# Reading the interface between a nanobody and an anti-anti-sigma factor

The surface in question is a stretch of β-strands, with neighbouring loops and a little helix, on the anti-anti-sigma regulatory factor of Methylogaea oryzae. It mixes hydrophobic side chains with charged ones. The binder is a nanobody (VHH) of 115 residues.

Target sequence: MGFIGRISKFESADKNTLFVRVHSRFDFRLQREFRAACHVRRYRRYVIDLGGIDCIDSAALGMLMLLYRHAGEDRRAIALIQCGSEVLEILRIARFGQFFEIAGLDAPGERSEDRSLCFAV

Starting binder: QVQLVESGGGLVQAGGSLRLSCAASGFTDPILYVAWYRQAPGKEREWVAAIFIEPGSTKYADSVKGRFTISRDNAKNTVYLQMNSLKPEDTAVYYCYVLSDSTYWGQGTQVTVSA

The two are predicted to dock like this:
Amino acid sequence: MGFIGRISKFESADKNTLFVRVHSRFDFRLQREFRAACHVRRYRRYVIDLGGIDCIDSAALGMLMLLYRHAGEDRRAIALIQCGSEVLEILRIARFGQFFEIAGLDAPGERSEDRSLCFAV
Amino acid sequence: QVQLVESGGGLVQAGGSLRLSCAASGFTDPILYVAWYRQAPGKEREWVAAIFIEPGSTKYADSVKGRFTISRDNAKNTVYLQMNSLKPEDTAVYYCYVLSDSTYWGQGTQVTVSA
């Protein structure tokens, strides 16, 4: 029920996790809304649902990096979920796995079961 | 301690069905989201289906929509993926992904669909 415009947000029952859903486009026009949703308070955990977006730009990548810094520069604090294949490719190229837990890019056990191309870029 | 146990994988002919289970135990924090991912040889892991524990809504990748159903047992902490009308391109290792106080992955269960 927390939908307001292009971003919806909810807190977990224990209030330690902020769940944020971005609808349709994650681009520069969301800077104000994203900051207002995510930067007013500090949560132990952030879950960013990108399953509804068809577009992500460099400003959106910057917004995620600002959230990373706001959350204390802890890779485990922020999870990006529901990413479509095009969004995952952009996040992989940007090497965002070092800053975020990205569902779809994190491998169980992290042995060399993946294509060597994943390591070459 | 936290455990995720996947089961239900196997070998099945095209057009057949399988039901995968992801049983979660040992969680002290609420489970917020459960998803199934899959990875075929030579391909990137891809999201397949998910259920948000509150409010219970489900979502599916376009490639499986209408064929796969994710659901949750009333007993809780077990999530199922019913896979119908299976195709050879569904062949992959299927992983359970659980979001709670952190993220957790199961060990994976093999699904092989023969022509």

All effects come from comparing modelled complexes, so structures and outcomes alike are computed rather than measured. Residues are numbered sequentially along each chain, not by an antibody scheme. Each variant is built on the best design so far, called the parent, and compared with it. The first parent is the starting binder, which has no reliably predicted position on the target.

## L99→K

This replacement puts a positive charge in place of a leucine in the binder's CDR3. With the parent's position uncertain, L99 has no known partners. Is the L99→K variant worth pursuing for binding?

No, it is predicted to bind worse. The variant also lacks a dependable pose, so there are no contacts to explain the result.

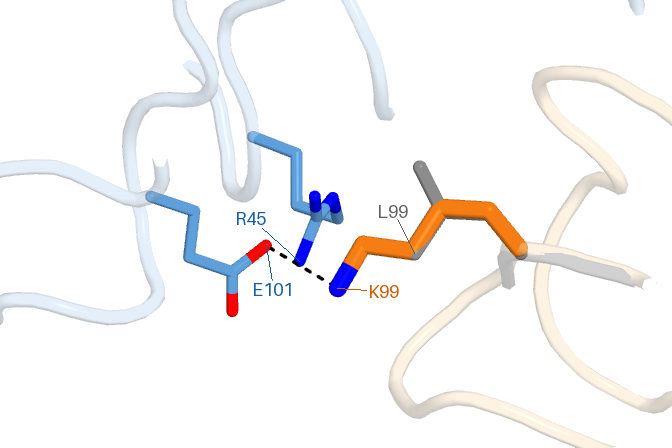
L99→K near target R45 and E101, with the old binder laid onto the new pose, the old side chain in gray, the new one in orange and target residues in blue. Each close-up shows one of several predicted models, with close polar atoms joined by dashes; the text follows the consensus of the predictions, so the two can differ.

## S100→E

The next CDR3 residue, a serine with no assignable contacts, becomes a longer, acidic glutamate. Is predicted binding preserved in the S100→E variant?

No, it is reduced. The binder still finds no settled position, which leaves the cause open.

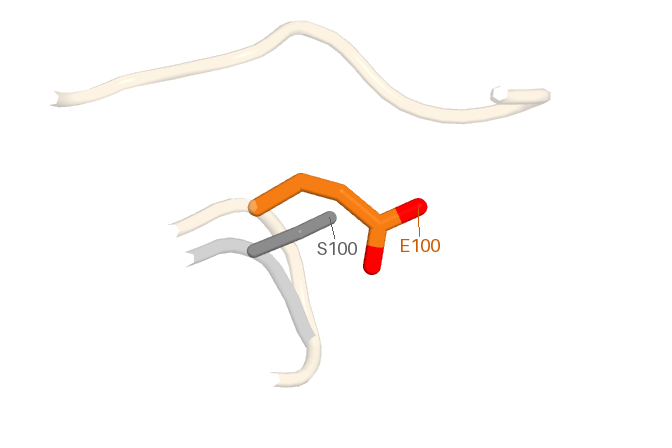
S100→E, with no target residue close enough to be drawn.

## S102→I

Another CDR3 serine, likewise without known partners, becomes a branched, hydrophobic isoleucine. Is it correct to say that the S102→I variant outperforms the parent in predicted binding?

It is not; the variant underperforms. Its placement remains too uncertain to suggest why.

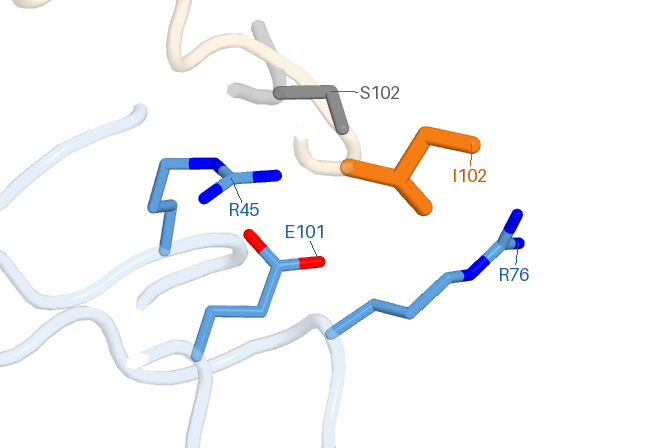
S102→I beside target R45, R76 and E101.

## F52→W

In the binder's CDR2, F52 grows into tryptophan, a larger aromatic residue. What the phenylalanine touches cannot be told in this parent. How does the F52→W variant compare with the parent in expected affinity?

It falls short. The larger ring brings no trustworthy pose, and the starting binder remains the parent.

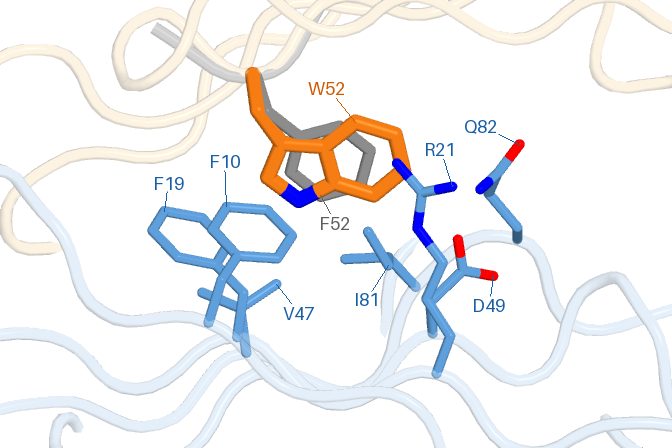
F52→W among target F10, F19, R21, V47, D49, I81 and Q82, with the old binder laid onto the new pose.

## T103→G

This replacement removes the side chain of a CDR3 threonine whose contacts are undefined. Is the T103→G variant worth pursuing for binding?

Yes, it is predicted to bind far better, and it becomes the parent. The binder now takes a definite position, with the backbone of G103 hydrogen-bonded to target E101. Glycine takes little room and allows backbone angles that threonine disfavors, and either property may help CDR3 settle against the target.

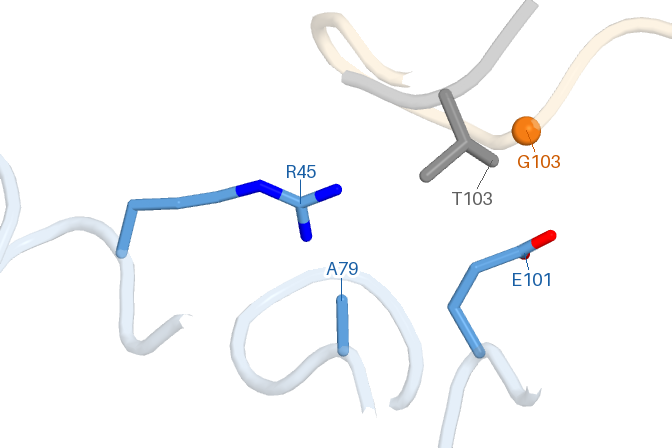
T103→G beside target R45, A79 and E101.

## G103→F

Binder G103, whose backbone bonds to target E101, now receives a large aromatic side chain. Is predicted binding preserved in the G103→F variant?

No, it is greatly reduced. F103 rests against target A79 and E101, but the backbone hydrogen bond is gone and the binder shifts. Binder L32 reaches target T17, while binder W105 leaves target G104. Since both threonine and phenylalanine fare far worse than glycine, this position probably needs smallness or flexibility more than added contact.

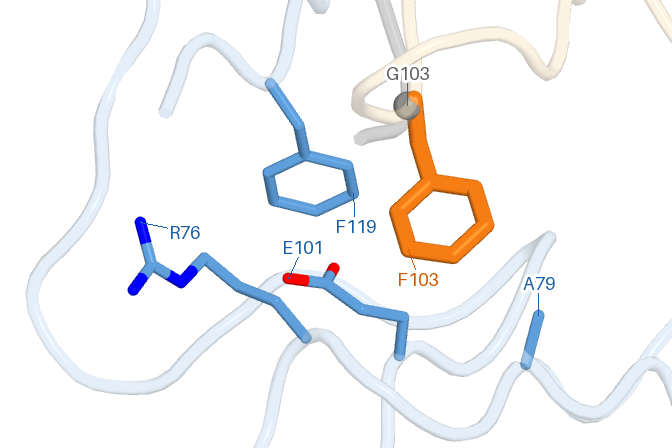
G103→F beside target R76, A79, E101 and F119.

## P55→E

In CDR2, binder P55 has no consistent contact with the target. The replacement trades its rigid ring for a flexible acid. Is it correct to say that the P55→E variant outperforms the parent in predicted binding?

It is; the variant does better and becomes the parent, carrying G103 with it. E55 forms a salt bridge with target R21. The likely benefit is that a previously idle position now pairs with an opposite charge.

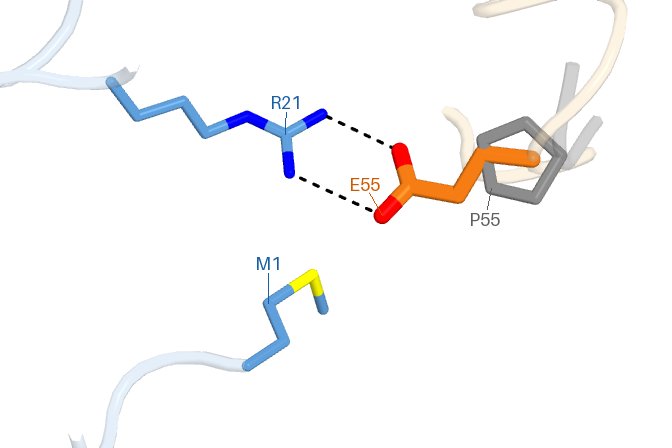
P55→E beside target M1 and R21.

## F52→S

In the present parent, binder F52 lies against target F19 and I81. Here it becomes a small, polar serine. How does the F52→S variant compare with the parent in expected affinity?

It falls far short. S52 keeps no lasting hold on the target, and the binder moves. Binder E54 loses touch with target A13, and the bond from binder G103 to target E101 disappears. The phenyl ring appears to anchor the binder on a hydrophobic patch that serine cannot cover.

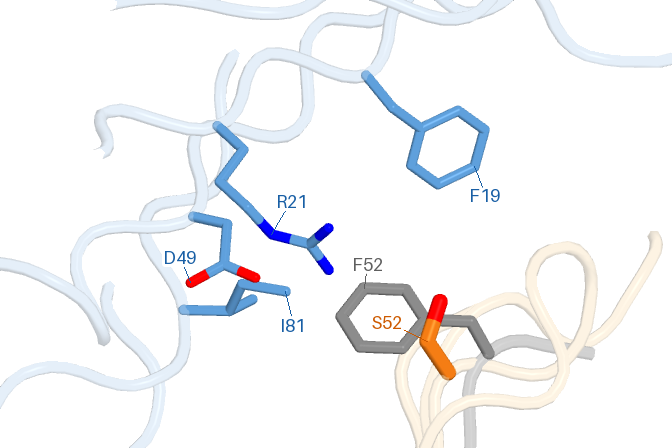
F52→S beside target F19, R21, D49 and I81.

## D29→E

Binder D29, in CDR1, forms a salt bridge with target R44. Glutamate keeps the charge and adds a methylene group. Is the D29→E variant worth pursuing for binding?

Not for binding, which is predicted to be about the same, so D29 stays. E29 makes the same salt bridge, and binder F52 picks up a contact with target Q82. This pairing seems to tolerate either length of acid.

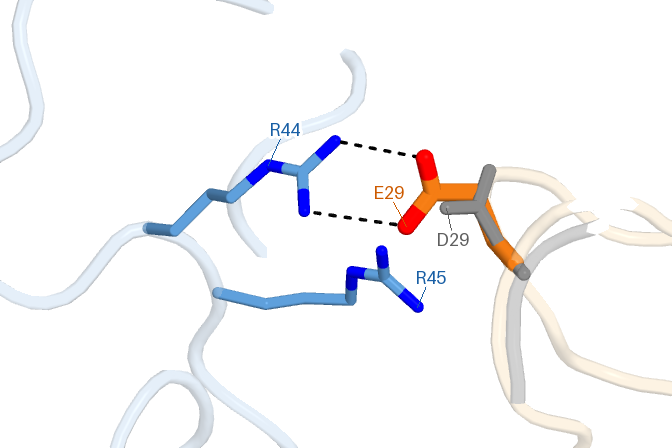
D29→E beside target R44 and R45.

## K59→D

Binder K59, in CDR2, forms a salt bridge with target D49 but also sits near the like charge of target R21. Aspartate reverses its charge. Is predicted binding preserved in the K59→D variant?

Yes, it is essentially preserved, and the parent stays as it is. D59 pairs with R21, lies near the like charge of D49 and hydrogen-bonds to target Q82. Meanwhile binder E55 loses its bridge to R21, and binder W47 and Y97 lose hydrogen bonds to target Q82 and E101, respectively. With opposite target charges close together, either sign meets both attraction and repulsion, so gains and losses plausibly cancel.

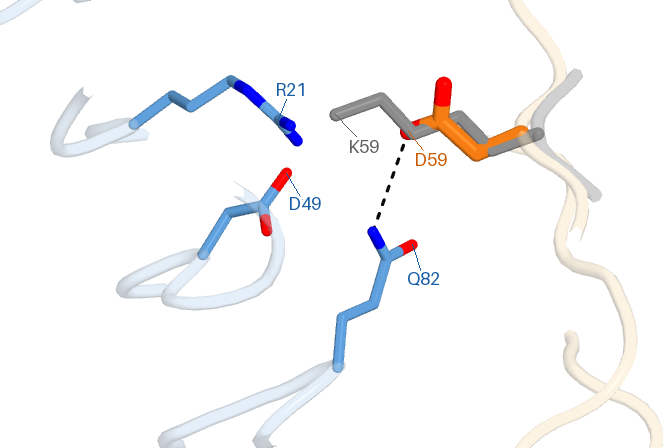
K59→D beside target R21, D49 and Q82.

## L99→I

Binder L99 now touches target V47 and A79. Isoleucine is equally large and similarly hydrophobic, but it branches closer to the backbone. Is it correct to say that the L99→I variant outperforms the parent in predicted binding?

It is, and I99 joins G103 and E55 in the new parent. I99 keeps only the contact with V47, and the binder shifts. Binder L32 gains target S12 and T17, and binder Y37 hydrogen-bonds to the backbone of target Q82. In exchange, binder K59 loses its bridge to target D49, and binder W47 and Y97 lose their hydrogen bonds to target Q82 and E101. The benefit may come from how the whole binder sits, since the isoleucine itself gains no partner.

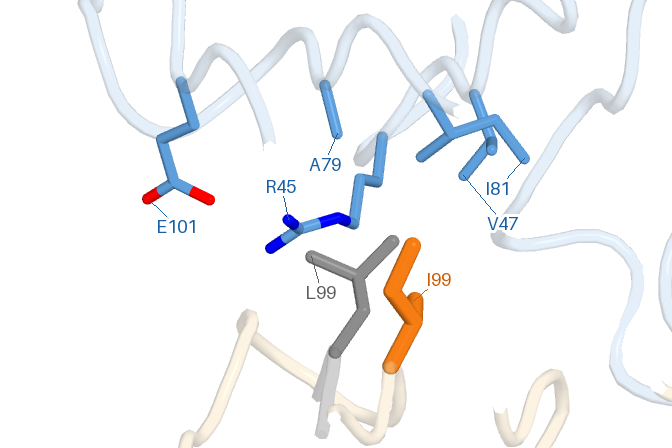
L99→I beside target R45, V47, A79, I81 and E101.

## E55→D

Binder E55 leans on target F10 and forms a salt bridge with target R21. Aspartate offers the same charge on a shorter side chain. How does the E55→D variant compare with the parent in expected affinity?

It falls far short, and the binder no longer has a reliable pose. Charge alone is evidently not enough. Glutamate's extra length probably lets it reach R21 while lying against F10, a sensitivity not seen at binder position 29.

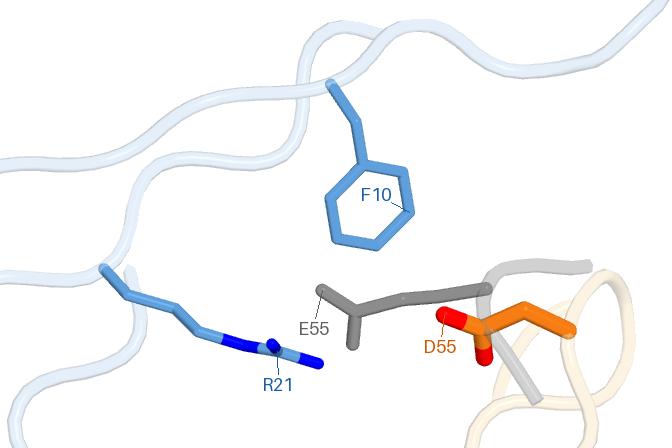
E55→D beside target F10 and R21.

## K59→A

In this parent, the only notable feature of binder K59 at the interface is its closeness to the like charge of target R21. Alanine removes the charge and most of the side chain. Is the K59→A variant worth pursuing for binding?

No, it is predicted to bind far worse, and its position on the target becomes uncertain. The contacts do not explain this, since removing a repulsion would be expected to help. Aspartate was tolerated here in an earlier parent, so a positive charge as such may not be what matters.

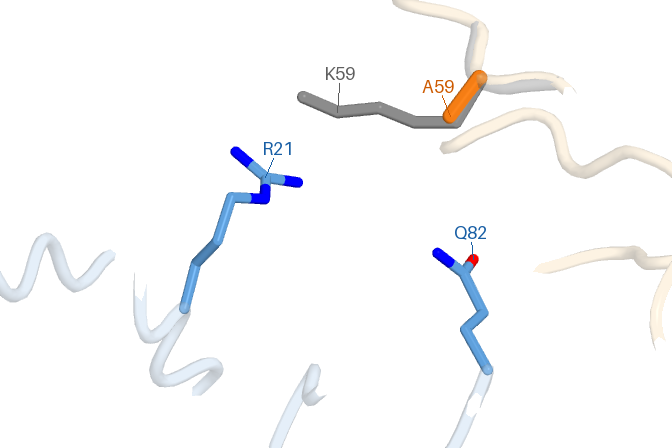
K59→A beside target R21 and Q82, with the variant laid onto the earlier design's pose.

## E55→P

This replacement restores the original proline in place of binder E55, which touches target F10 and pairs with target R21. Is predicted binding preserved in the E55→P variant?

No, it drops sharply. P55 still touches F10 but cannot form the salt bridge. Next to it, binder E54 loses its contact with target S12 and its hydrogen bond to the backbone of target A13, and binder F52 leaves target Q82. Taken with the aspartate result, this suggests that glutamate supplies both charge and reach, and may steady the surrounding loop.

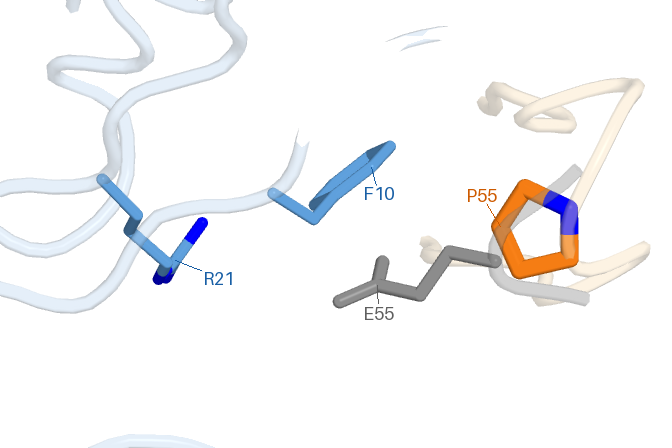
E55→P beside target F10 and R21.

## F52→L

Binder F52 now contacts target F19, I81 and Q82. Leucine is still hydrophobic but is smaller and has no ring. Is it correct to say that the F52→L variant outperforms the parent in predicted binding?

It is not; the variant underperforms by a wide margin. L52 reaches only F19, and the binder shifts. Binder Y37 moves its hydrogen bond from the backbone of target Q82 to that of G104. Binder W47 takes over from Y37 and binder R45 in lying against G104, and binder E46 meets target A107.

Hydrophobicity alone seems insufficient at position 52. Serine and leucine cover too little, and tryptophan did not help the starting binder, so phenylalanine's particular size and shape probably matter.

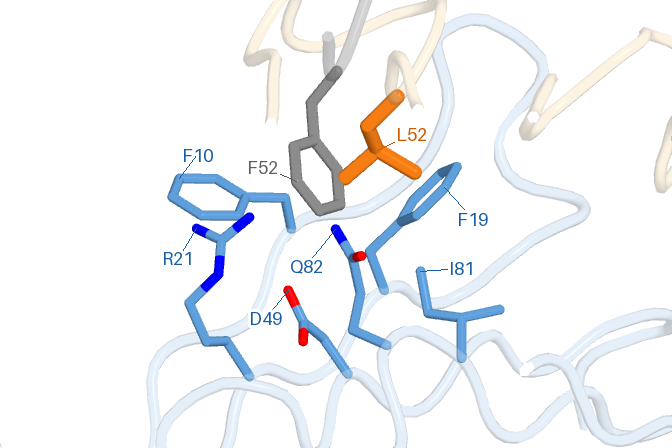
F52→L among target F10, F19, R21, D49, I81 and Q82.

## I99→M

Binder I99, which rests on target V47, becomes a longer, unbranched methionine. How does the I99→M variant compare with the parent in expected affinity?

It falls short. M99 touches target R45 instead of V47. The backbone of binder G103 regains its bond to target E101, but binder Y37 loses its contact with target G104, and binder F52 with target Q82. A compact, branched side chain probably suits V47 better, which would also fit the poorer result for lysine in the starting binder.

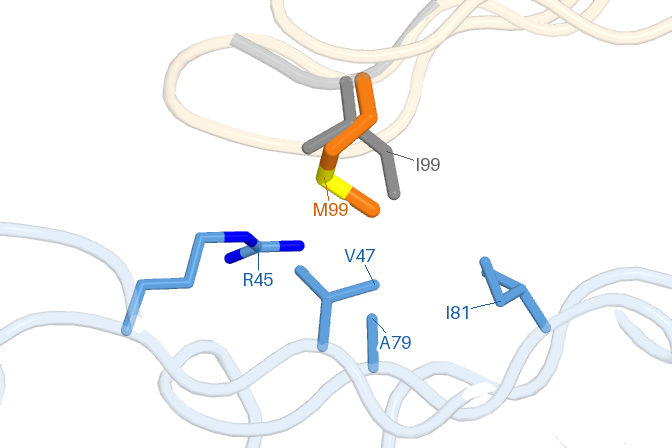
I99→M beside target R45, V47, A79 and I81.

## The resulting design

The best design overall carries P55→E/L99→I/T103→G. It is predicted to bind far better than the starting binder, and its interface is modelled with confidence.

Final binder: QVQLVESGGGLVQAGGSLRLSCAASGFTDPILYVAWYRQAPGKEREWVAAIFIEEGSTKYADSVKGRFTISRDNAKNTVYLQMNSLKPEDTAVYYCYVISDSGYWGQGTQVTVSA

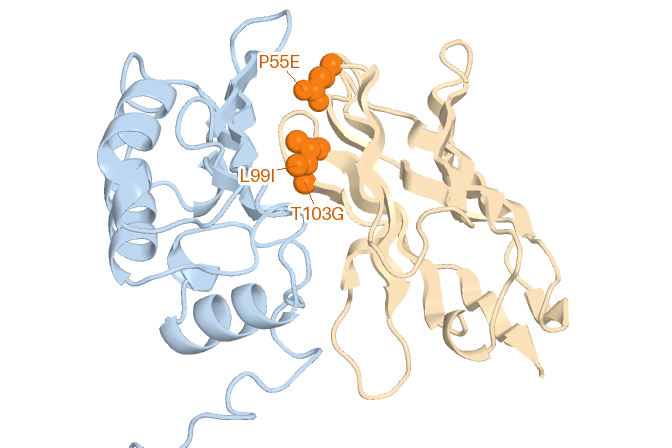
The whole final complex, with the target in pale blue, the binder in pale orange and the side chains that differ from the start as orange spheres.

## What this target wants from a binder

The predictions favor hydrophobic side chains of the right shape on the target's strands: phenylalanine at binder position 52, against target F19, I81 and Q82, and isoleucine at 99, against target V47. They favor glutamate at 55, long enough to touch target F10 and pair with R21. At 103 they favor glycine, probably for its size or flexibility, as its hydrogen bond to target E101 does not persist in the final design.

Other binder residues complete the modelled interface, though no variant tests them. L32 covers target S12, T17 and F19, and E54 bonds to the backbone of target A13. Y33, Y37 and W47 gather around target Q82, while Y37, Y97 and W105 meet target A103. E44 pairs with target R92, close to the like charge of target E89.

The predictions argue against serine or leucine at binder position 52, aspartate or proline at 55, methionine at 99, threonine or phenylalanine at 103, and alanine at 59. They tolerate glutamate at 29 and aspartate at 59, without gain. Across the interface, they favor matching the length and shape of a side chain to its site as well as its charge or hydrophobicity.